# Nanobody designs against an Imm33-like domain-containing protein

The target was an Imm33-like domain-containing protein from Clostridium.

Target sequence: MWVQLEQGILLNKLNLDGEMISFQDKIICTKGVLELDNIYLERNKQHEKGDSGWYIGPVDESIANNELEAYYAYQLIKIRPSIIQTLALPSGYMAIFNKDKVVAILDDNDIDI

Starting nanobody, numbered sequentially: QVQLAESGGGLVQAGGSLRLSCAASGRTDGLRNMGWFRQAPGKERDFVAGIHLRIGILYYADSVKGRFTITRDNYKNTLYLQMDSLKPEDTAVYYCKGEDFSGLTTDAFNVWGQGTLVTVSS

Structure prediction before any mutation:
């Protein structure tokens, strides 16, 4: 419930309809990414049921790390709650964080909004 | 489904330059990241440089920063590695890698090219 409120605040600021996820939807992360200050979240334009479409990757790190981890959305509430506000952004969107602050949001045409 | 083809390798003297190319073909619409790795004889495959194709974030290994430059041609789906100030230690087979995020799982979206040999003579 409070998760939907936080997401609604961001969506209203951006004048967007959201694409909700379930707490049991999976989010794919580069291993160790949730410990980094500068991260991006990218939502695939197409994704299957039970998969949120979200991938979390590093901004400053090498892509040499091919190890991935899957998290349920409810696990992220405990680990890095600040990203929850962005998880209802539509498919194809991207969010960039510095620590707990959203510093950029890109729409599905790569336009900074 | 995505295929990667490297070219541009060869023999060059220390201090020289080479430009590697990696052409992506097939179903490229799920391809999110591309990069270069290298493997010297008897060594493991090491990261060299990479790019997030959507937002252009660039990644470089410390050993190549300032000497190598990654660029791309979005129209041709081709990634380039400009290698300047080459050293004998840069001698390796260079591999192009792609990460295909279509239908993501943790296991199976890495795509590799066949490799191109770069030899830097002293």

All structures and outcomes were computed predictions, and none was measured in the laboratory.

## Design 1: leucine in place of Ile55, asparagine in place of Tyr59

Binder Ile55 had rested on target Met94, and binder Tyr59 had lain along target Val59 to Ser62. With both changes, the predicted interaction gained strength over the starting nanobody, and this design became the current lead. Leu55 reached target Tyr40 and Ile96 as well as Met94, while Asn59 made little contact. Better filling of that hydrophobic patch may explain the gain, although neither change was tested alone.

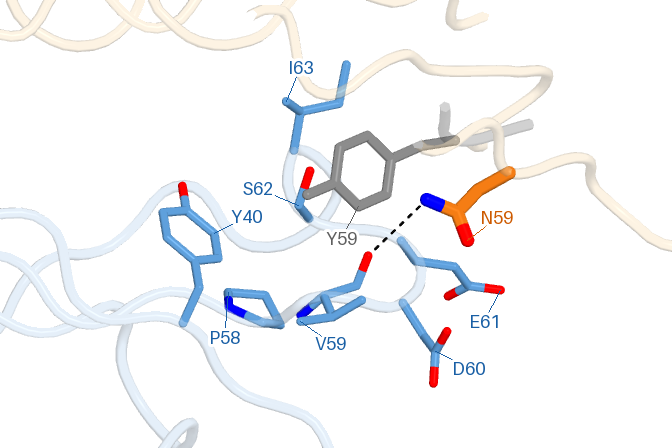
Asparagine (orange) in place of Tyr59 (gray), with target Tyr40 and Pro58 to Ile63 in blue. These views use one predicted model apiece and draw its polar contacts as dashes; the text follows the consensus of the predictions, so the two can differ.

## Design 2: glutamine in place of His52, tyrosine in place of Leu104

His52 had contacted target Tyr40, and Leu104 target Ile28 and Tyr55. The pair did essentially nothing to predicted binding, and the current lead stayed. Gln52 kept its predecessor's contact, while Tyr104 formed hydrogen bonds to target Ser52 and nearby backbone. The cost of stripping water from these polar groups may have offset the new bonds.

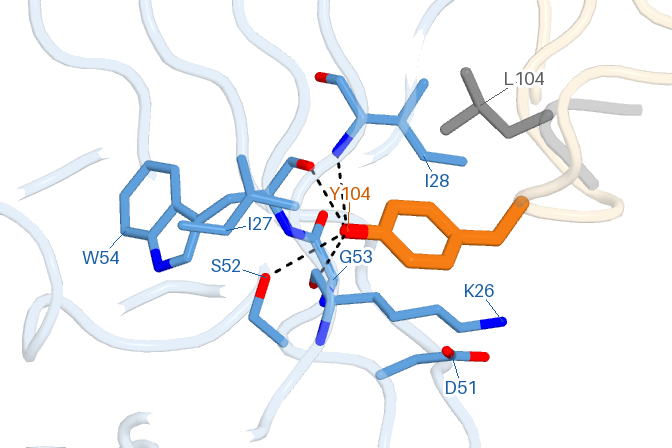
Tyrosine in place of Leu104, with target Lys26 to Ile28 and Asp51 to Trp54.

## Design 3: glycine in place of Arg54, glutamine in place of Leu55, tyrosine in place of Phe101, valine in place of Leu104

Arg54 had formed salt bridges with target Glu42 and Asp110, hydrogen-bonded to the target backbone at Gly92 and Asp107, and lain against target Met94. Leu55 had covered the hydrophobic patch, Phe101 had met target Glu42, Asn44 and Tyr55, and Leu104 target Ile28 and Tyr55. Given these changes, the variant was expected to fall far short of the current lead in binding. No reliable complex emerged, plausibly because both charge pairing and hydrophobic surface were removed.

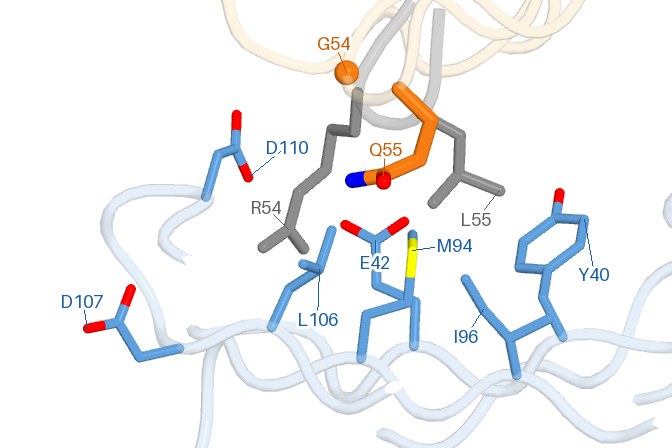
Glycine in place of Arg54 and glutamine in place of Leu55, overlaid on the earlier pose, with target Glu42, Met94 and Asp110.

## Design 4: tryptophan in place of His52, lysine in place of Arg54, valine in place of both Leu55 and Lys97

His52 and Leu55 had shared target Tyr40, Arg54 had bridged the target's acidic pair, Glu42 and Asp110, and Lys97 had bonded to the backbone of target Ile63. Relative to the current lead, the changes made the modelled interaction much weaker. The binder could not be placed with confidence, so retaining positive charge at position 54 was insufficient in this combination.

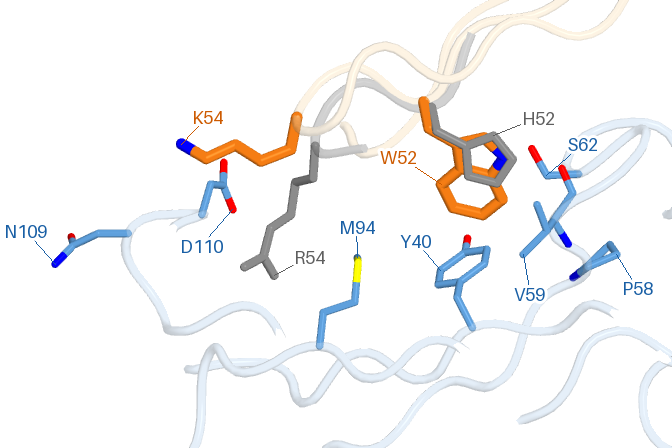
Lysine in place of Arg54 and tryptophan in place of His52, overlaid on the earlier pose, with target Tyr40, Met94 and Asp110.

## Design 5: arginine in place of Lys97

Lys97 had leaned on target Ile63 and hydrogen-bonded to its backbone. With arginine there, recognition of the target was predicted to deteriorate sharply from that of the current lead. Arg97 lost both contacts and only grazed target Asn66. Since charge was conserved, the broader guanidinium group probably fitted poorly.

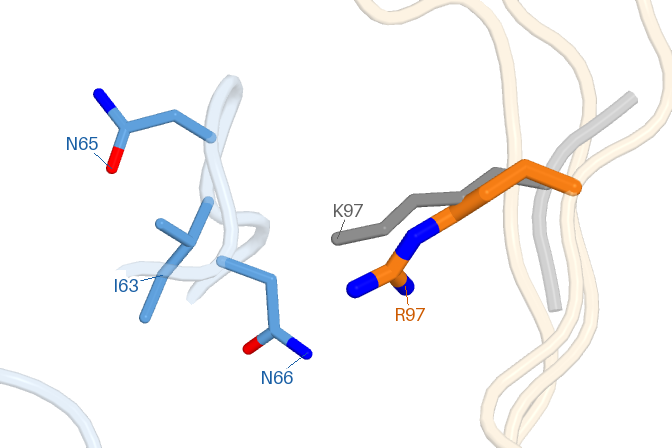
Arginine in place of Lys97, with target Ile63, Asn65 and Asn66.

## Design 6: serine in place of both Gly35 and Arg54, tryptophan in place of Phe101, tyrosine in place of Leu104

Gly35 had brushed target Ile63, Arg54 had held the acidic pair, and Phe101 and Leu104 had shared target Tyr55. The computed interaction lost much strength against the current lead. Its geometry was uncertain, but serine's inability to form salt bridges was one likely factor.

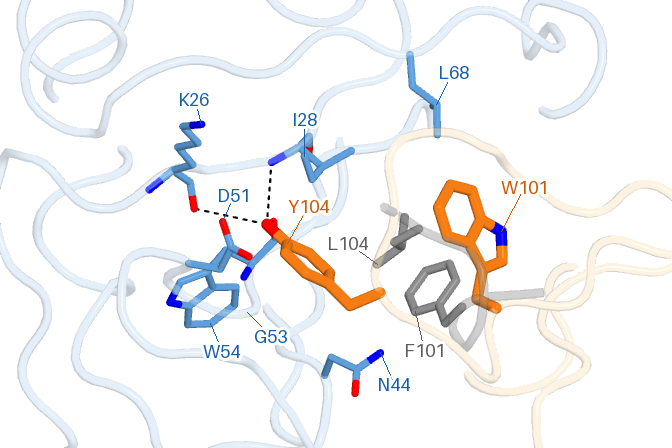
Tyrosine in place of Leu104 and tryptophan in place of Phe101, with target Ile28, Asn44 and Trp54.

## Design 7: proline in place of Arg54, leucine in place of Glu99, tryptophan in place of Leu104, valine in place of Thr105

Arg54 had engaged the acidic pair, Glu99 target Ile63, and Leu104 target Ile28, which Thr105 only skimmed. The predicted effect was to reduce binding greatly relative to the current lead. No dependable arrangement was found. Proline removed a charge and may have distorted CDR2, though the other changes could also have contributed.

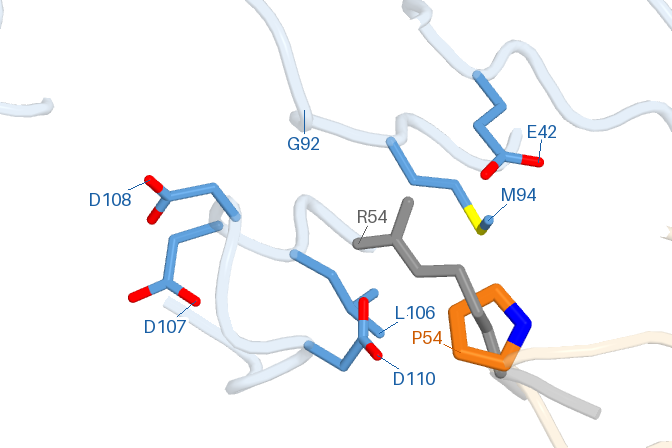
Proline in place of Arg54, with target Glu42, Met94 and Asp110.

## Design 8: tryptophan in place of both Gly35 and His52

Gly35 had lightly touched target Ile63, and His52 had sat against target Tyr40. Given the two tryptophans, the variant was expected to bind far less well than the current lead. Its position on the target was unresolved. The large rings may have crowded the interface or the nanobody's own fold.

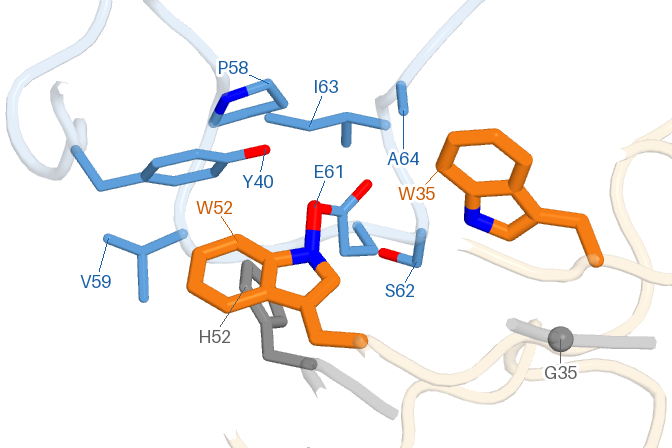
Tryptophan in place of His52 and Gly35, with target Tyr40, Val59 and Ile63.

## Design 9: valine in place of both Arg54 and Leu104

Arg54 had paired with target Glu42 and Asp110, and Leu104 had met target Ile28 and Tyr55. Relative to the current lead, the valines made the predicted interaction far weaker. No trustworthy complex resulted. Loss of the salt bridges was a likely cause, although the shorter side chain at 104 could not be excluded.

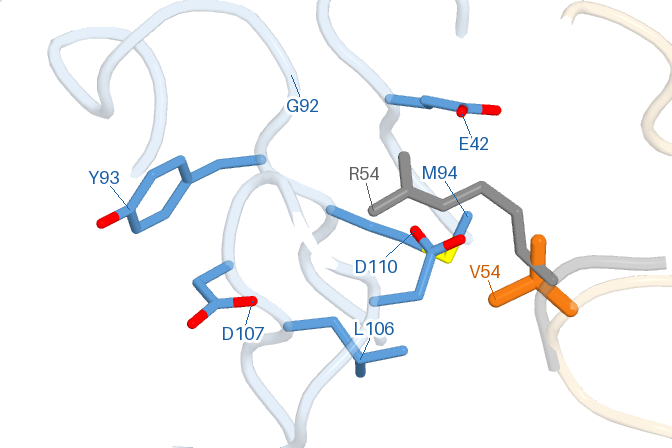
Valine in place of Arg54, with target Glu42, Met94 and Asp110.

## Design 10: lysine in place of Arg54, arginine in place of Lys97, tyrosine in place of Phe101, valine in place of Leu104

Arg54 had contacted the acidic pair, Lys97 target Ile63, and Phe101 and Leu104 target Tyr55. With these changes to the current lead, recognition was predicted to deteriorate severely. Contacts could not be assigned. Each change was conservative, but Arg97 alone had already caused a large predicted loss and may have sufficed here.

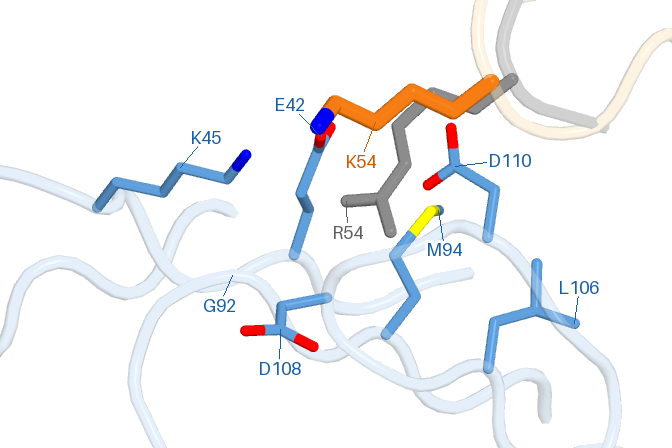
Lysine in place of Arg54, with target Glu42, Met94 and Asp110.

## Design 11: glycine in place of Asn33, tyrosine in place of Met34, tryptophan in place of Leu55, isoleucine in place of Glu99

Asn33 had hydrogen-bonded to target Tyr40 and adjoined target Ile63, as had Glu99 and, marginally, Met34 in the latter case. Leu55 had occupied the hydrophobic patch. The modelled interaction lost a great deal of strength against the current lead. No clear binding mode remained, perhaps because the added aromatic bulk disturbed packing.

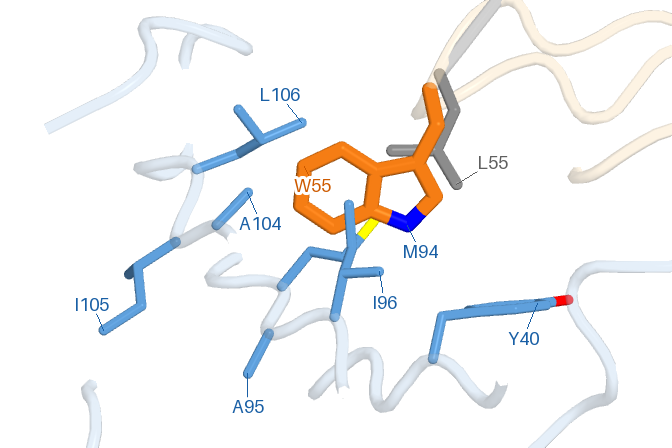
Tryptophan in place of Leu55, overlaid on the earlier pose, with target Tyr40, Met94 and Ile96.

## Design 12: arginine in place of Ala108

Ala108, in CDR3, had made no lasting target contact. What the change did to predicted binding, relative to the current lead, was reduce it. Arg108 found no steady partner either, and binder Leu104 lost touch with target Tyr55, suggesting a disturbed loop.

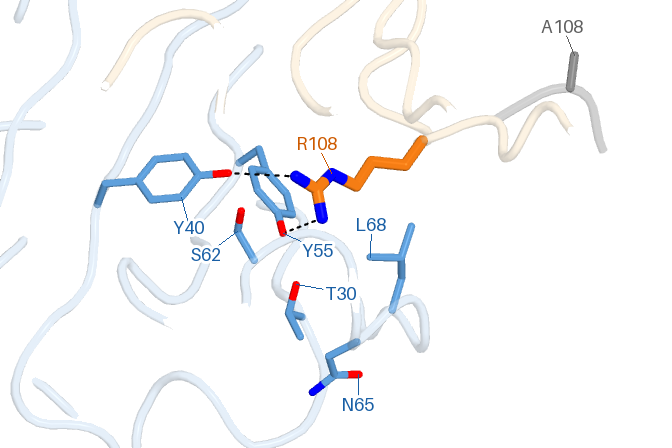
Arginine in place of Ala108, with the old binder overlaid on the new pose, and target Tyr55, Asn65 and Leu68.

## Design 13: histidine in place of Arg54, tryptophan in place of Leu55

These CDR2 neighbours had covered the acidic pair and the hydrophobic patch, respectively. Given both changes, the variant was expected to fall far below the current lead in binding. Its placement was unreliable. Histidine, shorter and mostly neutral, probably could not reproduce arginine's bonds, and tryptophan may have been too large.

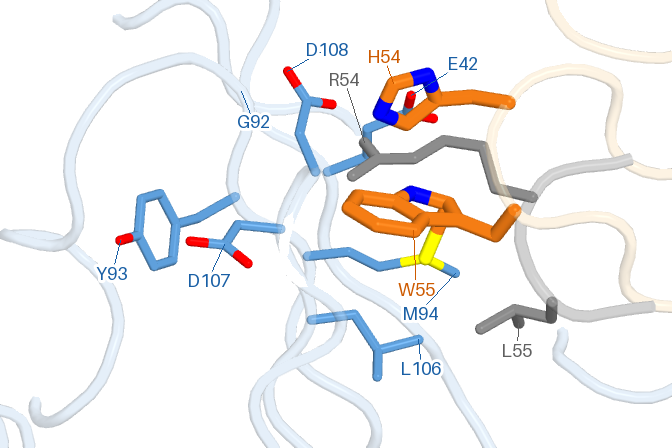
Histidine in place of Arg54 and tryptophan in place of Leu55, with target Glu42, Gly92 and Met94.

## Design 14: leucine in place of Asn33, threonine in place of Ile57, lysine in place of Phe101, arginine in place of Ala108

Asn33 had contacted target Tyr40 and Ile63, and Phe101 target Glu42, Asn44 and Tyr55. Ile57 had grazed target Val59, and Ala108 had lacked a partner. Relative to the current lead, the changes made the predicted interaction stronger, and all four were carried forward.

The binder shifted on the target. Leu33 lay against target Glu61 and Ile63, and Thr57 hydrogen-bonded to the backbone of target Val59. Lys101 kept the backbone bond to target Asn44 and added a hydrogen bond to target Tyr55 and a salt bridge to target Glu61. Arg108, unfavorable alone, now reached target Asn66 and Leu68, so its value apparently depended on its surroundings. Better polar pairing may explain the gain, but no single change could be credited.

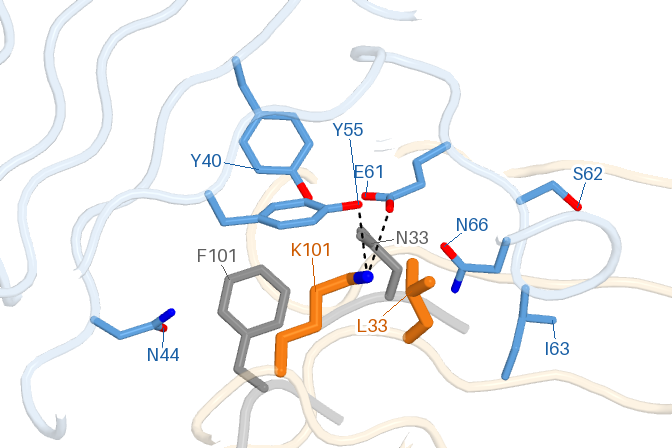
Lysine in place of Phe101 and leucine in place of Asn33, with target Asn44, Tyr55, Glu61 and Ile63.

## Design 15: leucine in place of Arg54, tyrosine in place of Leu104

Arg54 had retained its polar bonds after the shift, and Leu104 had touched target Ile28, Asn44 and Gly53. With both replaced in the current lead, recognition was predicted to deteriorate greatly. Leu54 still met target Met94 but formed no salt bridges or hydrogen bonds, and Tyr104 rested on target Gln46. Hydrophobic contact at 54 seemed a poor substitute for the polar network.

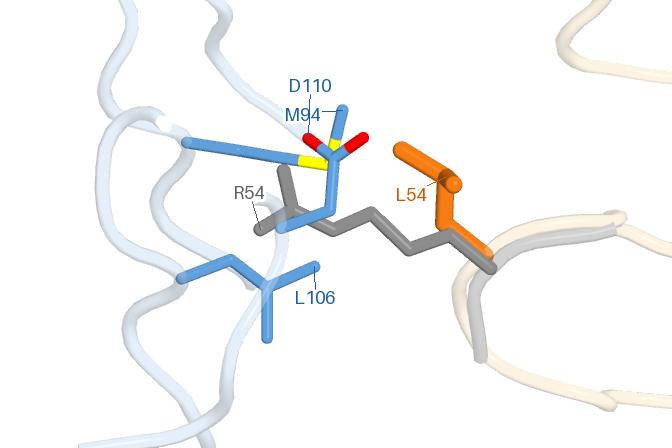
Leucine in place of Arg54, with the old binder overlaid on the new pose, and target Met94, Leu106 and Asp110.

## Design 16: isoleucine in place of Phe109

Phe109 had lacked a steady target contact since the shift. The variant's computed interaction gained strength over the current lead, and the change was kept. Ile109 had no steady contact either, so the contacts did not explain the gain.

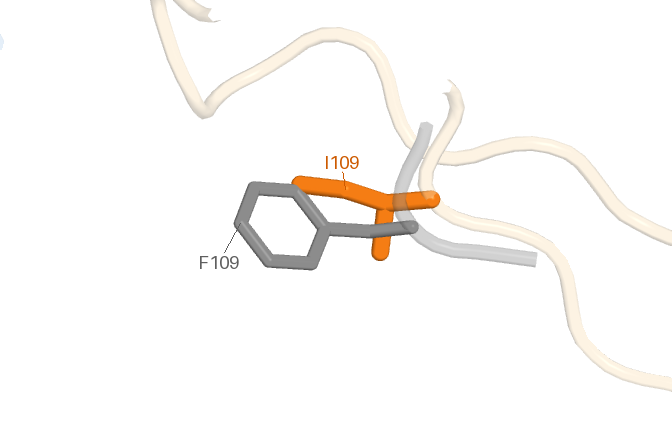
Isoleucine in place of Phe109, with no target residue near enough to draw.

## Design 17: arginine in place of Gly98

Gly98, in CDR3, had only skirted target Ile63. The change reduced predicted binding relative to the current lead. Arg98 itself added no contact. Binder Arg108 gained bonds to target Tyr55 and Glu61, while binder Lys101 lost its hydrogen bonds to target Asn44 and Tyr55. Replacing the flexible glycine probably rearranged the loop.

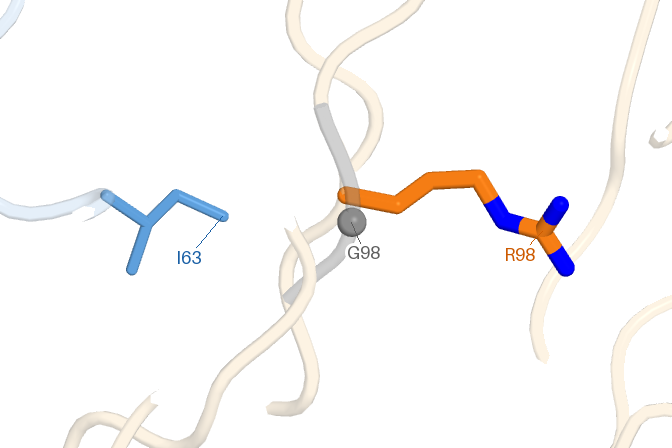
Arginine in place of Gly98, with target Ile63.

## Design 18: tyrosine in place of Arg27, methionine in place of both Leu33 and Arg54, aspartate in place of Arg108

Arg27 had lacked a stable partner, Leu33 had met target Glu61 and Ile63, Arg54 the acidic pair, and Arg108 target Ile63, Asn66 and Leu68. Given these changes, the variant was expected to fall far short of the current lead in binding. Tyr27 brushed target Gln46 and Met33 packed much as leucine had, but Met54 made no polar bonds and binder Asp108 disengaged. Removing three positive charges and adding a negative one probably suited this acidic surface poorly.

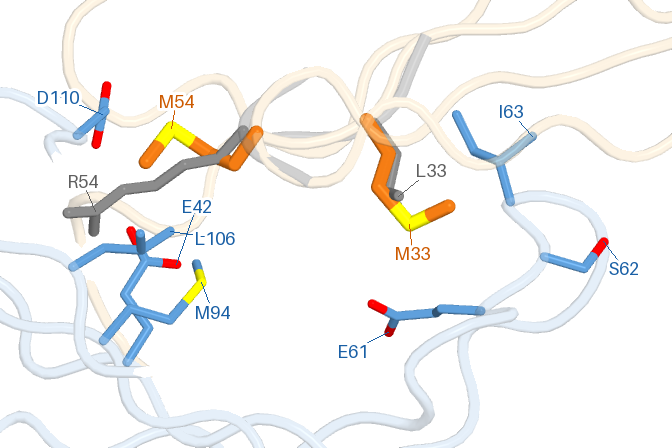
Methionine in place of Arg54 and Leu33, with target Glu42, Glu61, Ile63, Met94 and Asp110.

## Design 19: tyrosine in place of Asn59, glutamate in place of both Ser102 and Asp107, proline in place of Arg108

Asn59 had lightly touched target Asp60 to Ser62, and Ser102 target Asn44. Binder Asp107 had made no steady contact, whereas Arg108 had bonded to the target backbone at Ile63 and Asn66. Relative to the current lead, the changes made the modelled interaction far weaker. No credible complex formed, possibly owing to the lost bonds and added negative charge.

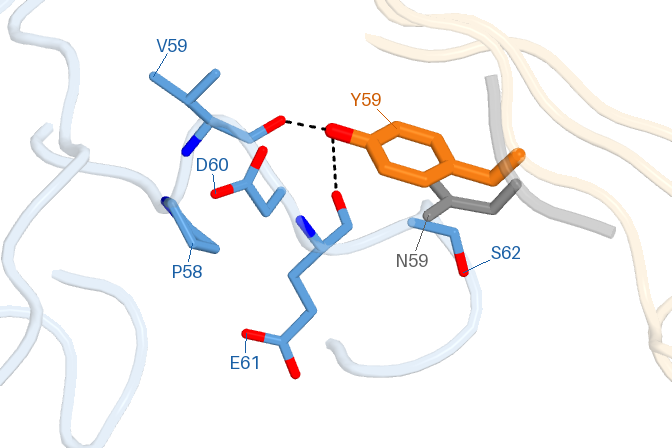
Tyrosine in place of Asn59, with target Pro58 to Ser62.

## Final design and target preferences

Design 16, which also carried the changes of designs 1 and 14, was the best overall and was predicted to bind far better than the starting nanobody.

Final sequence: QVQLAESGGGLVQAGGSLRLSCAASGRTDGLRLMGWFRQAPGKERDFVAGIHLRLGTLNYADSVKGRFTITRDNYKNTLYLQMDSLKPEDTAVYYCKGEDKSGLTTDRINVWGQGTLVTVSS

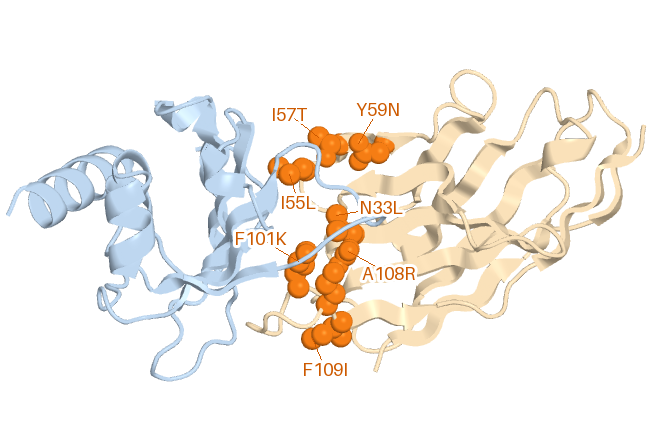
The final complex, with the target pale blue, the binder pale orange and side chains differing from the start as orange spheres.

The predictions favored well-placed positive charges: binder Arg54 between target Glu42 and Asp110, Arg32 at target Glu42, Lys101 at target Glu61 and, only alongside its companion changes, Arg108 at target Asn66. Every design lacking Arg54 fared far worse, although it was never changed alone.

They also favored moderately sized hydrophobic side chains, with binder Leu55 on target Tyr40, Met94 and Ile96, and binder Leu33 joining framework Phe37 and Phe47 around target Ile63. Binder His52 and Thr57 supplied hydrogen bonds, and isoleucine was preferred to phenylalanine at 109. In the binder, the predictions argued against arginine at 97 or 98 and, on evidence from combined changes only, against tryptophan at 35, 52 or 55 and added acidic residues in CDR3.